Mutations in a nanobody modelled against a Hahella CsbD family protein

A tryptophan lies in a loop of the target, a CsbD family protein from an unclassified Hahella, beside helices bearing both hydrophobic and charged side chains. A nanobody was modelled against this surface and then mutated. All structures and outcomes described here were model predictions, and none came from an experiment.

Target sequence, possibly one domain of the protein: MTPQQQTQSASIDAIKGKWNQHVGAAKVAWGKLTEDEILKSEGNAQKLAGLVQERYALTRDEADEQVKGFLDKCKS

Starting nanobody sequence: QVQLQESGGGLVQPGGSLRLSCAASGTDIENNFLGWYRQAPGKERELVASINGFDITYYAESVEGRFTISRDNVKNTLYLQMNSLKPEDTAMYYCRDYDEESWGQGTQVTVSS

Predicted complex (target, then binder):
């Protein structure tokens, strides 16, 4: 039995829609980031960690944990 | 002008506890990315703990489970609760506001019997 995966495009759209709801919280978490660059990350953990790491000069481990903790709070 | 003032350091026995305070003026710390660093004699300054504007925390492995970072937005003050202190925790402790790129002057913590 091969599983059917039908809706890649709808899944991408749902992530972007949900991400818009979290941009305000992300701006609160990391005030040095602009809303535009937060939006462009589209909730991608690696993109967001890269932005945070660069803007705050964090270690990779700190940036990754910051983003993981933030996205975990977004799952509710 | 942003100013950060640490207090609460002192001499404590191993296994003891201290609570450090970092009072901020010239900025509201609500939603700021803040941290505690320490510098022991002959060593480089190192990150101990941080808390971002959404209260996501990070701890160095050497203090995980023993230290707790928090803030009080009403008092505009950052805290570090230090439990189960060890001689290795002896250092000058500094608070940092990452958003304002500012540092406090430091408070000495000495853990010795």
């Amino acid at each position: 039995m091969t599983p059917q995966q039908q809706t890649q495009s709808a899944s991408i759209d749902a992530i972007k829609g949900k991400w818009n709801q979290h941009v305000g919280a992300a701006k609160v978490a990391w005030g040095k980031l602009t809303e535009d660059e937060i939006l462009k990350s589209e909730g991608n953990a690696q993109k967001l960690a890269g932005l945070v790491q660069e803007r705050y000069a964090l270690t990779r481990d700190e940036a990754d944990e910051q983003v993981k903790g933030f996205l975990d709070k977004c799952k509710s | 002008q942003v100013q950060l003032q640490e207090s609460g350091g002192g001499l404590v026995q191993p296994g003891g506890s201290l609570r450090l305070s970092c009072a901020a003026s010239g900025t509201d710390i609500e939603n700021n990315f803040l941290g505690w660093y320490r510098q022991a004699p002959g060593k480089e300054r190192e990150l101990v703990a941080s808390i971002n504007g959404f209260d996501i925390t990070y701890y160095a492995e050497s203090v995980e489970g023993r230290f707790t970072i928090s803030r009080d937005n009403v008092k505009n003050t950052l805290y570090l609760q230090m439990n189960s202190l060890k001689p290795e925790d002896t250092a000058m402790y500094y608070c940092r506001d990452y958003d304002e790129e500012s540092w406090g002057q430091g408070t000495q913590v000495t853990v010795s019997s």

Residues are numbered sequentially along each chain, not by an antibody scheme. Mutations always refer to the binder. Each candidate was made from, and compared with, the best design so far, termed the incumbent.

In the starting complex, binder F33 in CDR1 rested against target W30, Y56, L58 and Q66. CDR2 lay across helical residues, from target A25 and A29 to the stretch between E62 and K73. CDR3 reached target Y56 and L58, and its E101 formed a salt bridge with target K32.

In our computational screen, G53N was predicted to weaken binding greatly. The CDR2 glycine had made a backbone-to-backbone hydrogen bond with target A29, whereas the asparagine candidate could not be placed reliably on the target. Glycine permits backbone shapes that other residues adopt less easily, which may have suited this close approach. The starting design remained the incumbent.

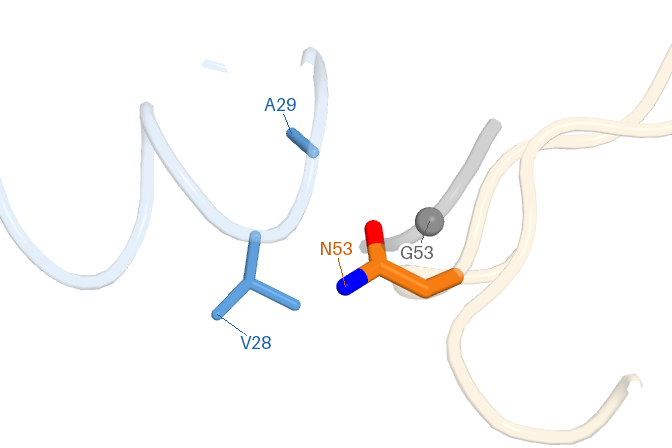
G53N near target V28 and A29, with the old side chain gray, the new one orange and target residues blue, as in all close-ups. The close-ups each come from a single predicted structure, whose polar contacts are dashed; only those that persist from model to model count as bonds in the text.

Once F54Y was made, the predicted interaction was strengthened. The CDR2 phenylalanine had contacted target A25, A29, F70 and K73, with a backbone hydrogen bond to K73. Tyrosine kept all of these and also reached target V28, suggesting that a slightly longer aromatic side chain covered this largely hydrophobic patch more fully. This candidate became the incumbent.

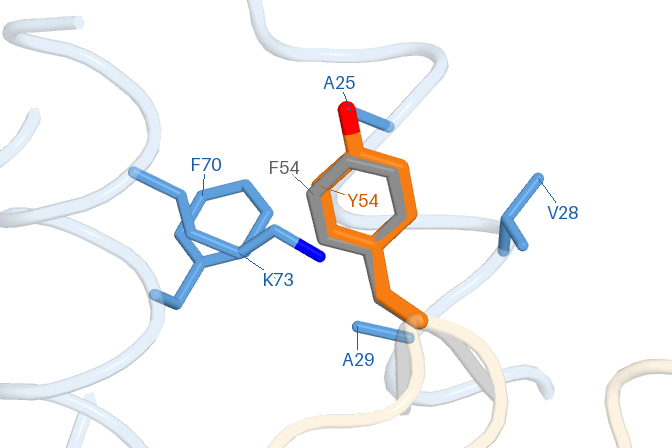
F54Y among target A25, V28, A29, F70 and K73.

The predicted consequence of D99W was much weaker binding. The CDR3 aspartate had hydrogen-bonded to target Y56, and with tryptophan no dependable binding arrangement emerged. Replacing a small hydrogen-bond acceptor with a bulky ring probably removed that bond and may have crowded the loop. The mutation was discarded.

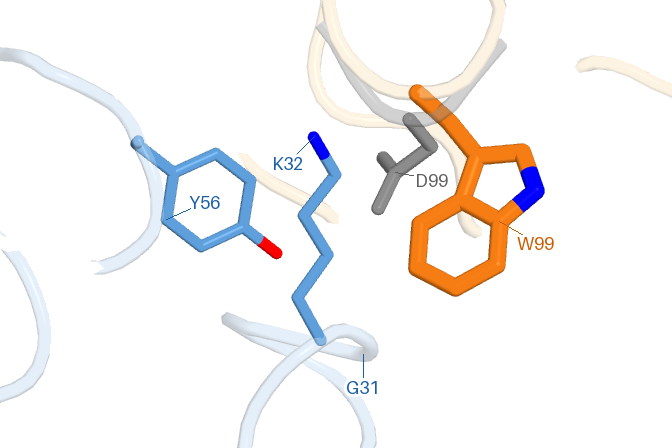
D99W near target G31, K32 and Y56.

In the screen, S50R+Y54W+Y58N, all in CDR2, was predicted to strengthen binding. Arginine replaced the serine's hydrogen bond to target E62 with a salt bridge and side-chain packing, a natural match for an acidic residue. Tryptophan retained the tyrosine's contacts and extended to target C74. Asparagine gave up the packing of binder Y58 against target E62 and E65 but hydrogen-bonded to Q66. Meanwhile, binder L47 lost contact with target E62, and binder I56 with target Q66. The gain could not be assigned to any one mutation, and all three passed into the new incumbent.

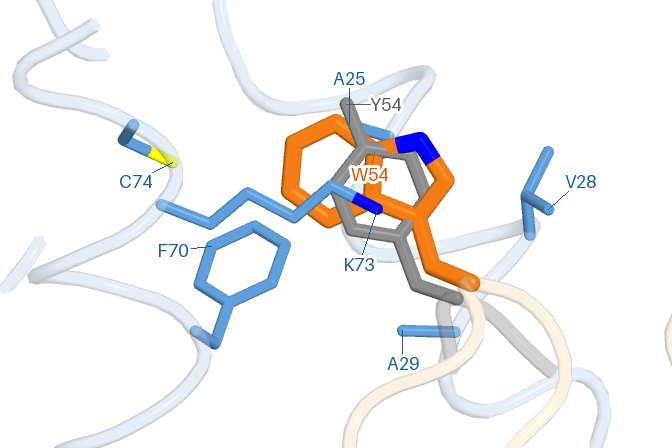
Y54W among target A25, V28, A29, F70, K73 and C74.

With R50Y+G53L+D55Y in place, the predicted interaction was severely undermined, and the complex could not be modelled with confidence. These CDR2 mutations removed the arginine paired with target E62, the glycine beside target A29 and an aspartate that only grazed target K73. Losing the charge pair or stiffening the backbone could each have contributed. None was retained.

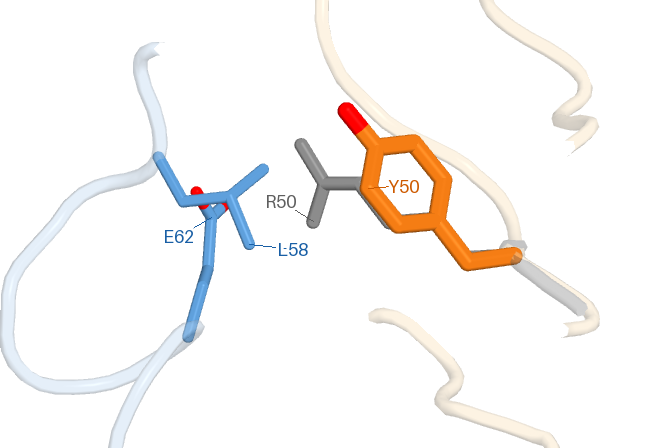
R50Y near target L58 and E62, with the candidate superimposed on the earlier design's pose.

The modelled consequence of N52Y was a large loss of binding strength. This CDR2 asparagine had fitted against target A29 and Q66 and hydrogen-bonded to the latter. The tyrosine candidate had no convincing placement, plausibly because a space suited to a short amide could not accept a ring. N52 was kept.

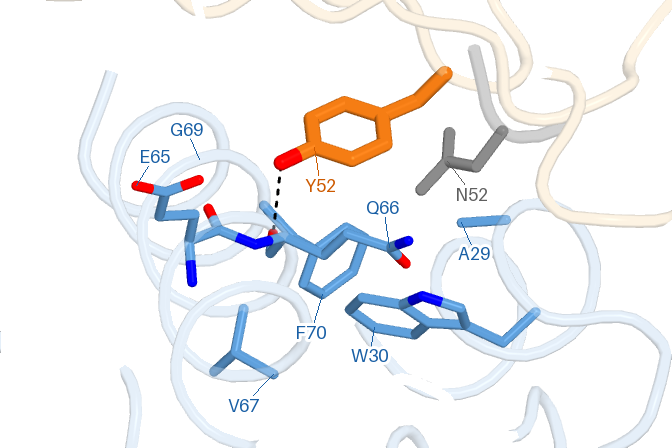
N52Y near target A29, W30, E65, Q66, V67, G69 and F70.

Our screen predicted that I56L would weaken binding. Leucine touched the same target residues as the CDR2 isoleucine, namely G69, F70 and K73, although binder N52 no longer packed against target Q66. Since the two side chains are isomers, the difference probably lay in shape, with isoleucine's branch near the backbone fitting better. The incumbent stood.

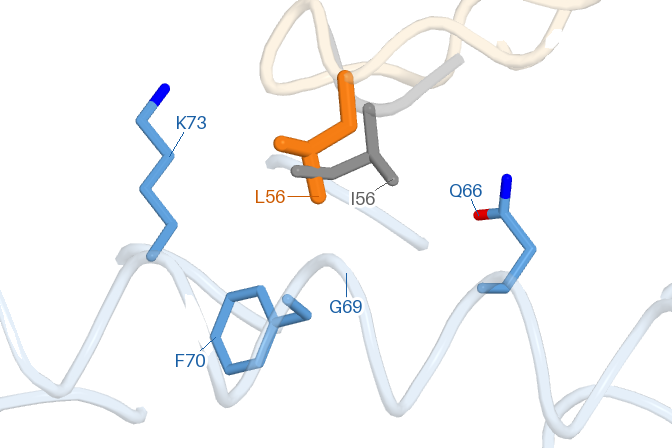
I56L beside target Q66, G69, F70 and K73.

Once N31L+R50K+G53N was introduced, the modelled interaction was greatly undermined. Leucine in CDR1 lost the asparagine's marginal contact with target V28. Lysine formed a salt bridge with target E65 in place of E62, while still touching E62, bonding to its backbone and contacting Q66. Binder N53 kept the backbone bond to target A29, packed against V28 and A29, and hydrogen-bonded to the V28 backbone. Binder L47 and I56 also regained their earlier contacts. So well-connected an interface did not explain the outcome, but it showed that a side chain at position 53 could be accommodated. The set was discarded.

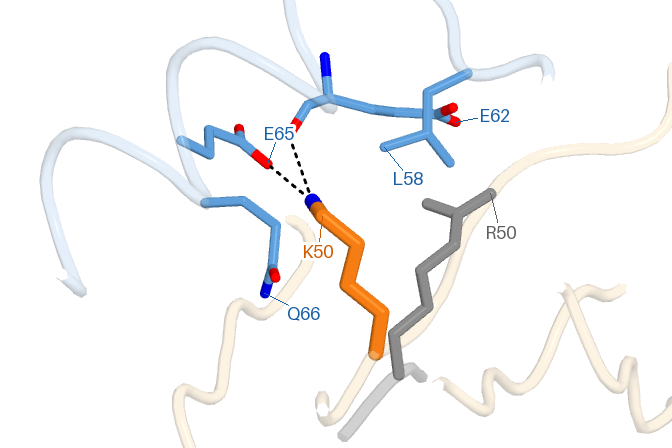
R50K near target L58, E62, E65 and Q66.

The predicted consequence of Y98F was weakened binding. Both rings packed against target Y56 from CDR3, and phenylalanine added a backbone hydrogen bond to target K32. Binder I56 also recovered its contacts with target Q66, and binder N58 bonded to target E65. These gains left it unclear why the hydroxyl mattered. Tyrosine was retained.

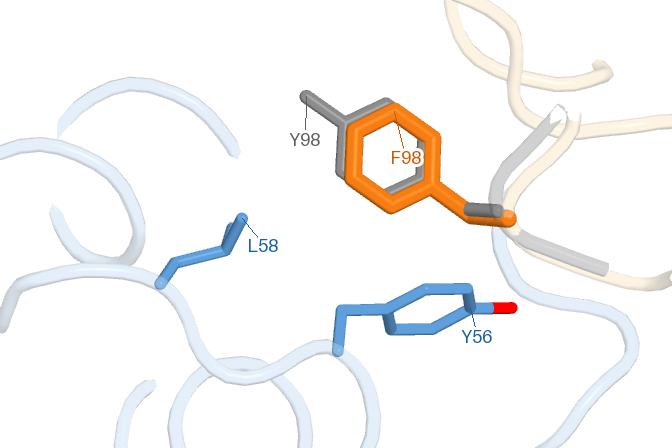
Y98F beside target Y56 and L58.

In the screen, W54F was predicted to weaken binding substantially. Phenylalanine preserved most of the tryptophan's contacts but fell short of target C74, and the backbone bond between binder G53 and target A29 disappeared. This single mutation isolated the advantage of tryptophan over phenylalanine, suggesting that the larger ring both filled the patch and steadied the adjacent backbone. W54 stayed.

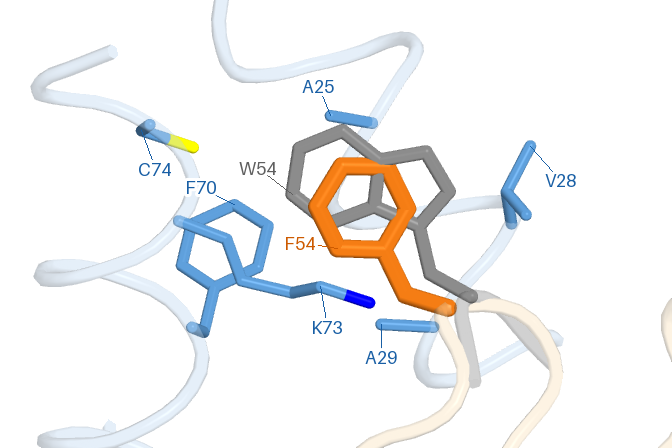
W54F among target A25, V28, A29, F70, K73 and C74.

After N32K was made, the predicted interaction was strengthened. Neither asparagine nor lysine at this CDR1 position contacted the target consistently. The hydrogen bond from binder D99 to target Y56, present at the start but since lost, reappeared. Any benefit was therefore probably indirect, perhaps through the positioning of the binder's loops. This candidate became the incumbent.

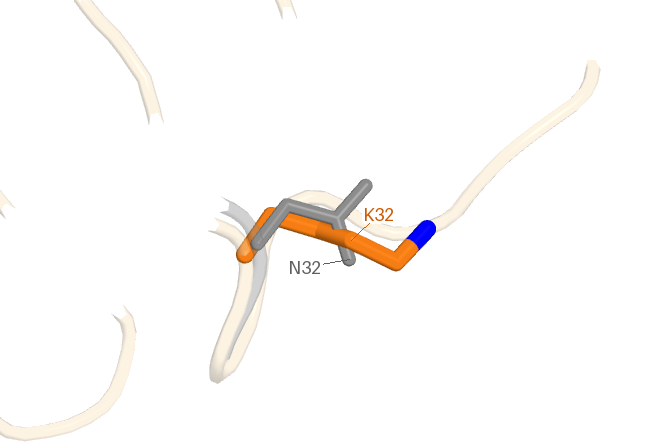
N32K, with no target residue close enough to be drawn.

The computed consequence of N31Y+G53Y+Y98D was weaker binding. Binder Y31 only brushed target V28, against which the asparagine had packed. Binder Y53 contacted V28 but lost the backbone bond to target A29, while D98 still touched target Y56. Binder R50 gained contact with target L58, and W54 and I56 gained hydrogen bonds involving target A25 and Q66, respectively. However, binder F33 left target L58, N52 stopped packing against Q66, and W54 left V28. The rearrangement appeared to cost more than it returned, with no single cause identifiable, and was not adopted.

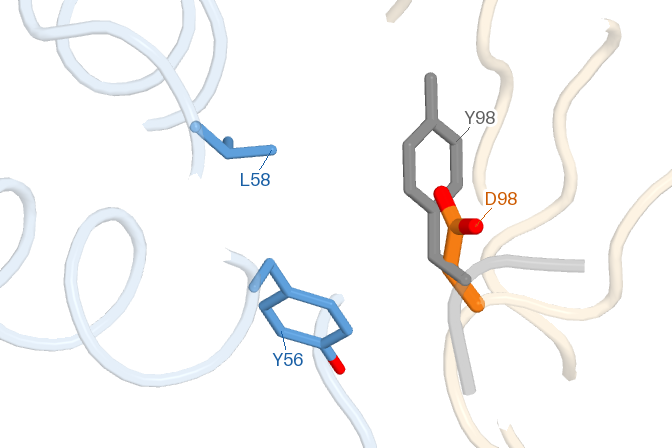
Y98D beside target Y56 and L58.

Our screen predicted that W54E would weaken binding sharply. Glutamate formed a salt bridge with target K73 and kept the backbone bond and the contacts with A25, V28 and A29, but it lost F70 and C74. Binder I56 also lost target K73, while binder N58 gained packing against target Q66. A charge pair apparently could not replace broad aromatic coverage here, and the incumbent was unchanged.

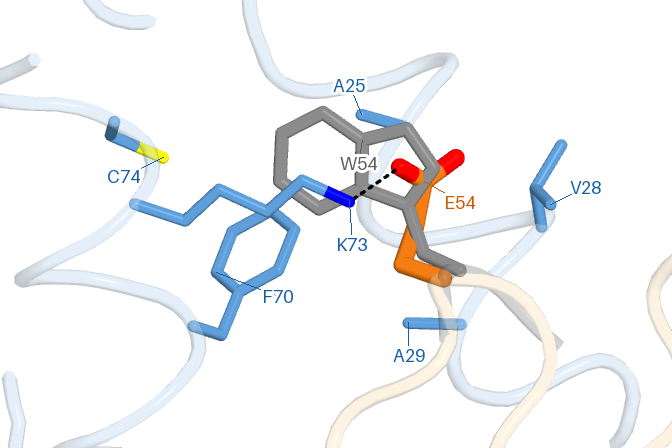
W54E among target A25, V28, A29, F70, K73 and C74.

Once N31T+F33A+N58Y was made, the predicted interaction was heavily undermined, leaving no reliable model of the complex. Binder N31 had contacted target V28, and binder N58 had packed against target E65 and bonded to Q66. Alanine removed the ring that spanned target W30, Y56, L58 and Q66. That seemed the likeliest cause, particularly as earlier incumbents had carried tyrosine at position 58, but it was not tested alone. All three mutations were dropped.

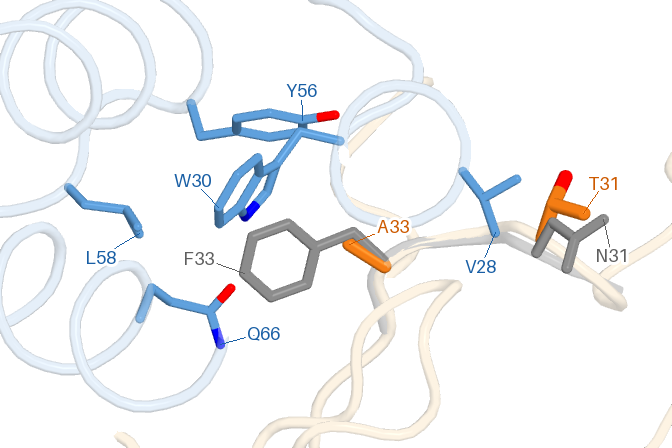
F33A and N31T near target V28, W30, Y56, L58 and Q66, with the candidate superimposed on the earlier design's pose.

The predicted consequence of E30D was essentially preserved binding. Neither acidic side chain made lasting contact with the target from this CDR1 position, consistent with shortening having little effect. The incumbent kept its glutamate.

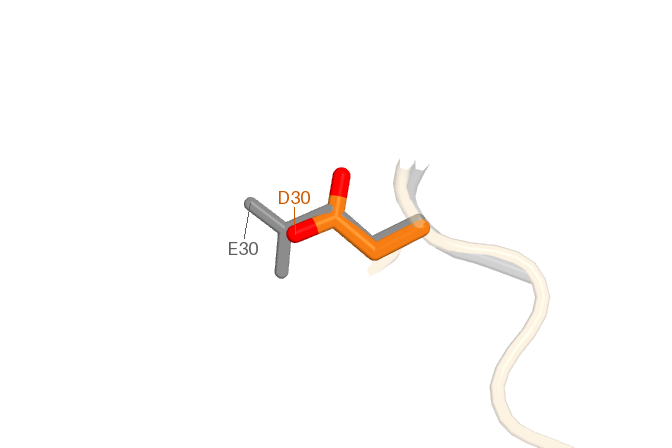
E30D, with no target residue near enough to be drawn.

In the screen, I56F was predicted to weaken binding greatly. Isoleucine had lain against target G69, F70 and K73, whereas phenylalanine yielded no trustworthy placement. Together with the leucine result, this suggested that the helix surface around G69 called for a particular compact shape, beyond hydrophobicity alone. Isoleucine was retained.

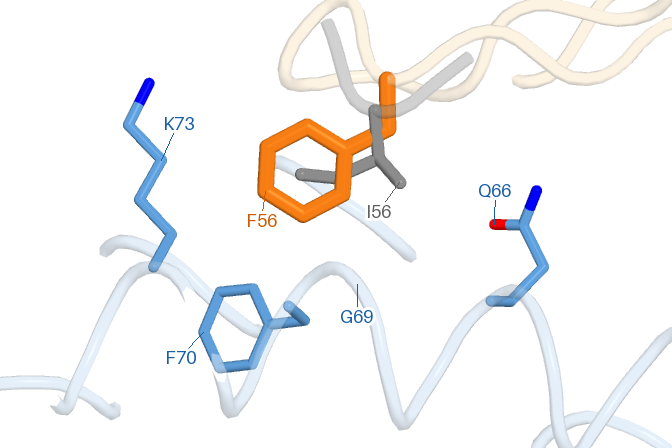
I56F beside target Q66, G69, F70 and K73.

With R50W+Y98K+D99R introduced, the predicted interaction was severely undermined, and the binder's position became uncertain. The mutations removed the arginine paired with target E62 and replaced the CDR3 residues that packed against and bonded to target Y56. The added positive charges may also have been unfavorable near target K32, although the effects could not be separated. The incumbent was kept.

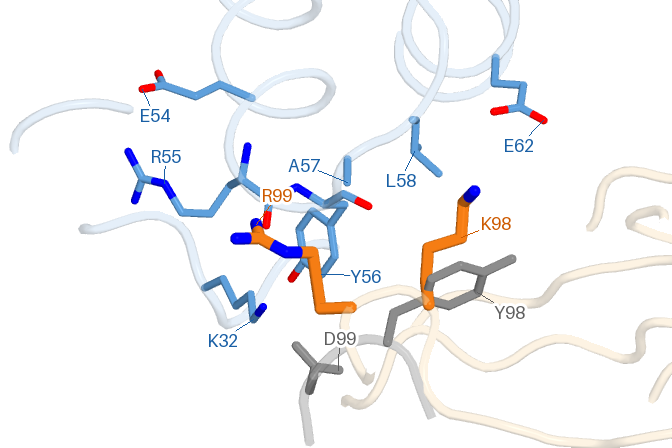
D99R and Y98K near target K32, E54, R55, Y56, A57, L58 and E62, with the candidate superimposed on the earlier design's pose.

The best design overall carried N32K+S50R+F54W+Y58N relative to the start. It was predicted to bind far more strongly than the starting nanobody, and its interface was modelled with confidence.

Final nanobody sequence: QVQLQESGGGLVQPGGSLRLSCAASGTDIENKFLGWYRQAPGKERELVARINGWDITNYAESVEGRFTISRDNVKNTLYLQMNSLKPEDTAMYYCRDYDEESWGQGTQVTVSS

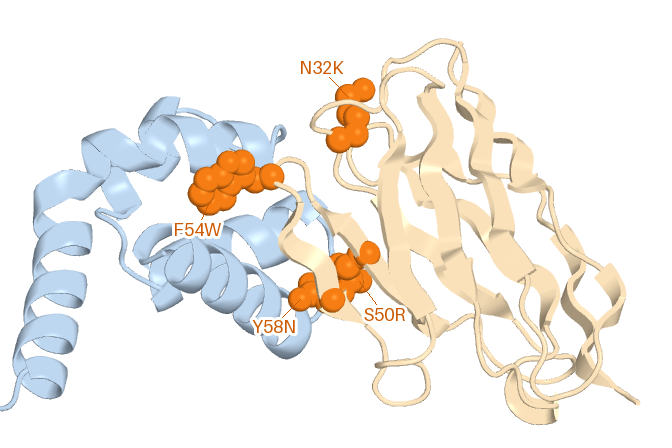
The final complex, with the target pale blue, the binder pale orange and side chains differing from the start shown as orange spheres.

For this target, the predictions favored a large aromatic side chain at binder position 54, with tryptophan covering target A25, V28, A29, F70, K73 and C74. Around it, they favored a small amide at 52 bonded to target Q66, glycine at 53 beside target A29, and isoleucine at 56 against target G69, F70 and K73. In CDR3, they favored tyrosine at 98 and aspartate at 99, both engaging target Y56, while lysine at binder position 32 appeared to help without direct contact. Support for binder F33 against target W30, R50 paired with target E62, and N58 bonded to target Q66 came only from combined mutations, and the salt bridge from binder E101 to target K32 went untested.

The predictions disfavored a smaller ring or an acid at binder position 54, bulky rings at 52, 56 and 99, and every tested candidate that replaced G53. Even the conservative I56L and Y98F were predicted to weaken binding, and additional hydrogen bonds or salt bridges did not by themselves signal a better design.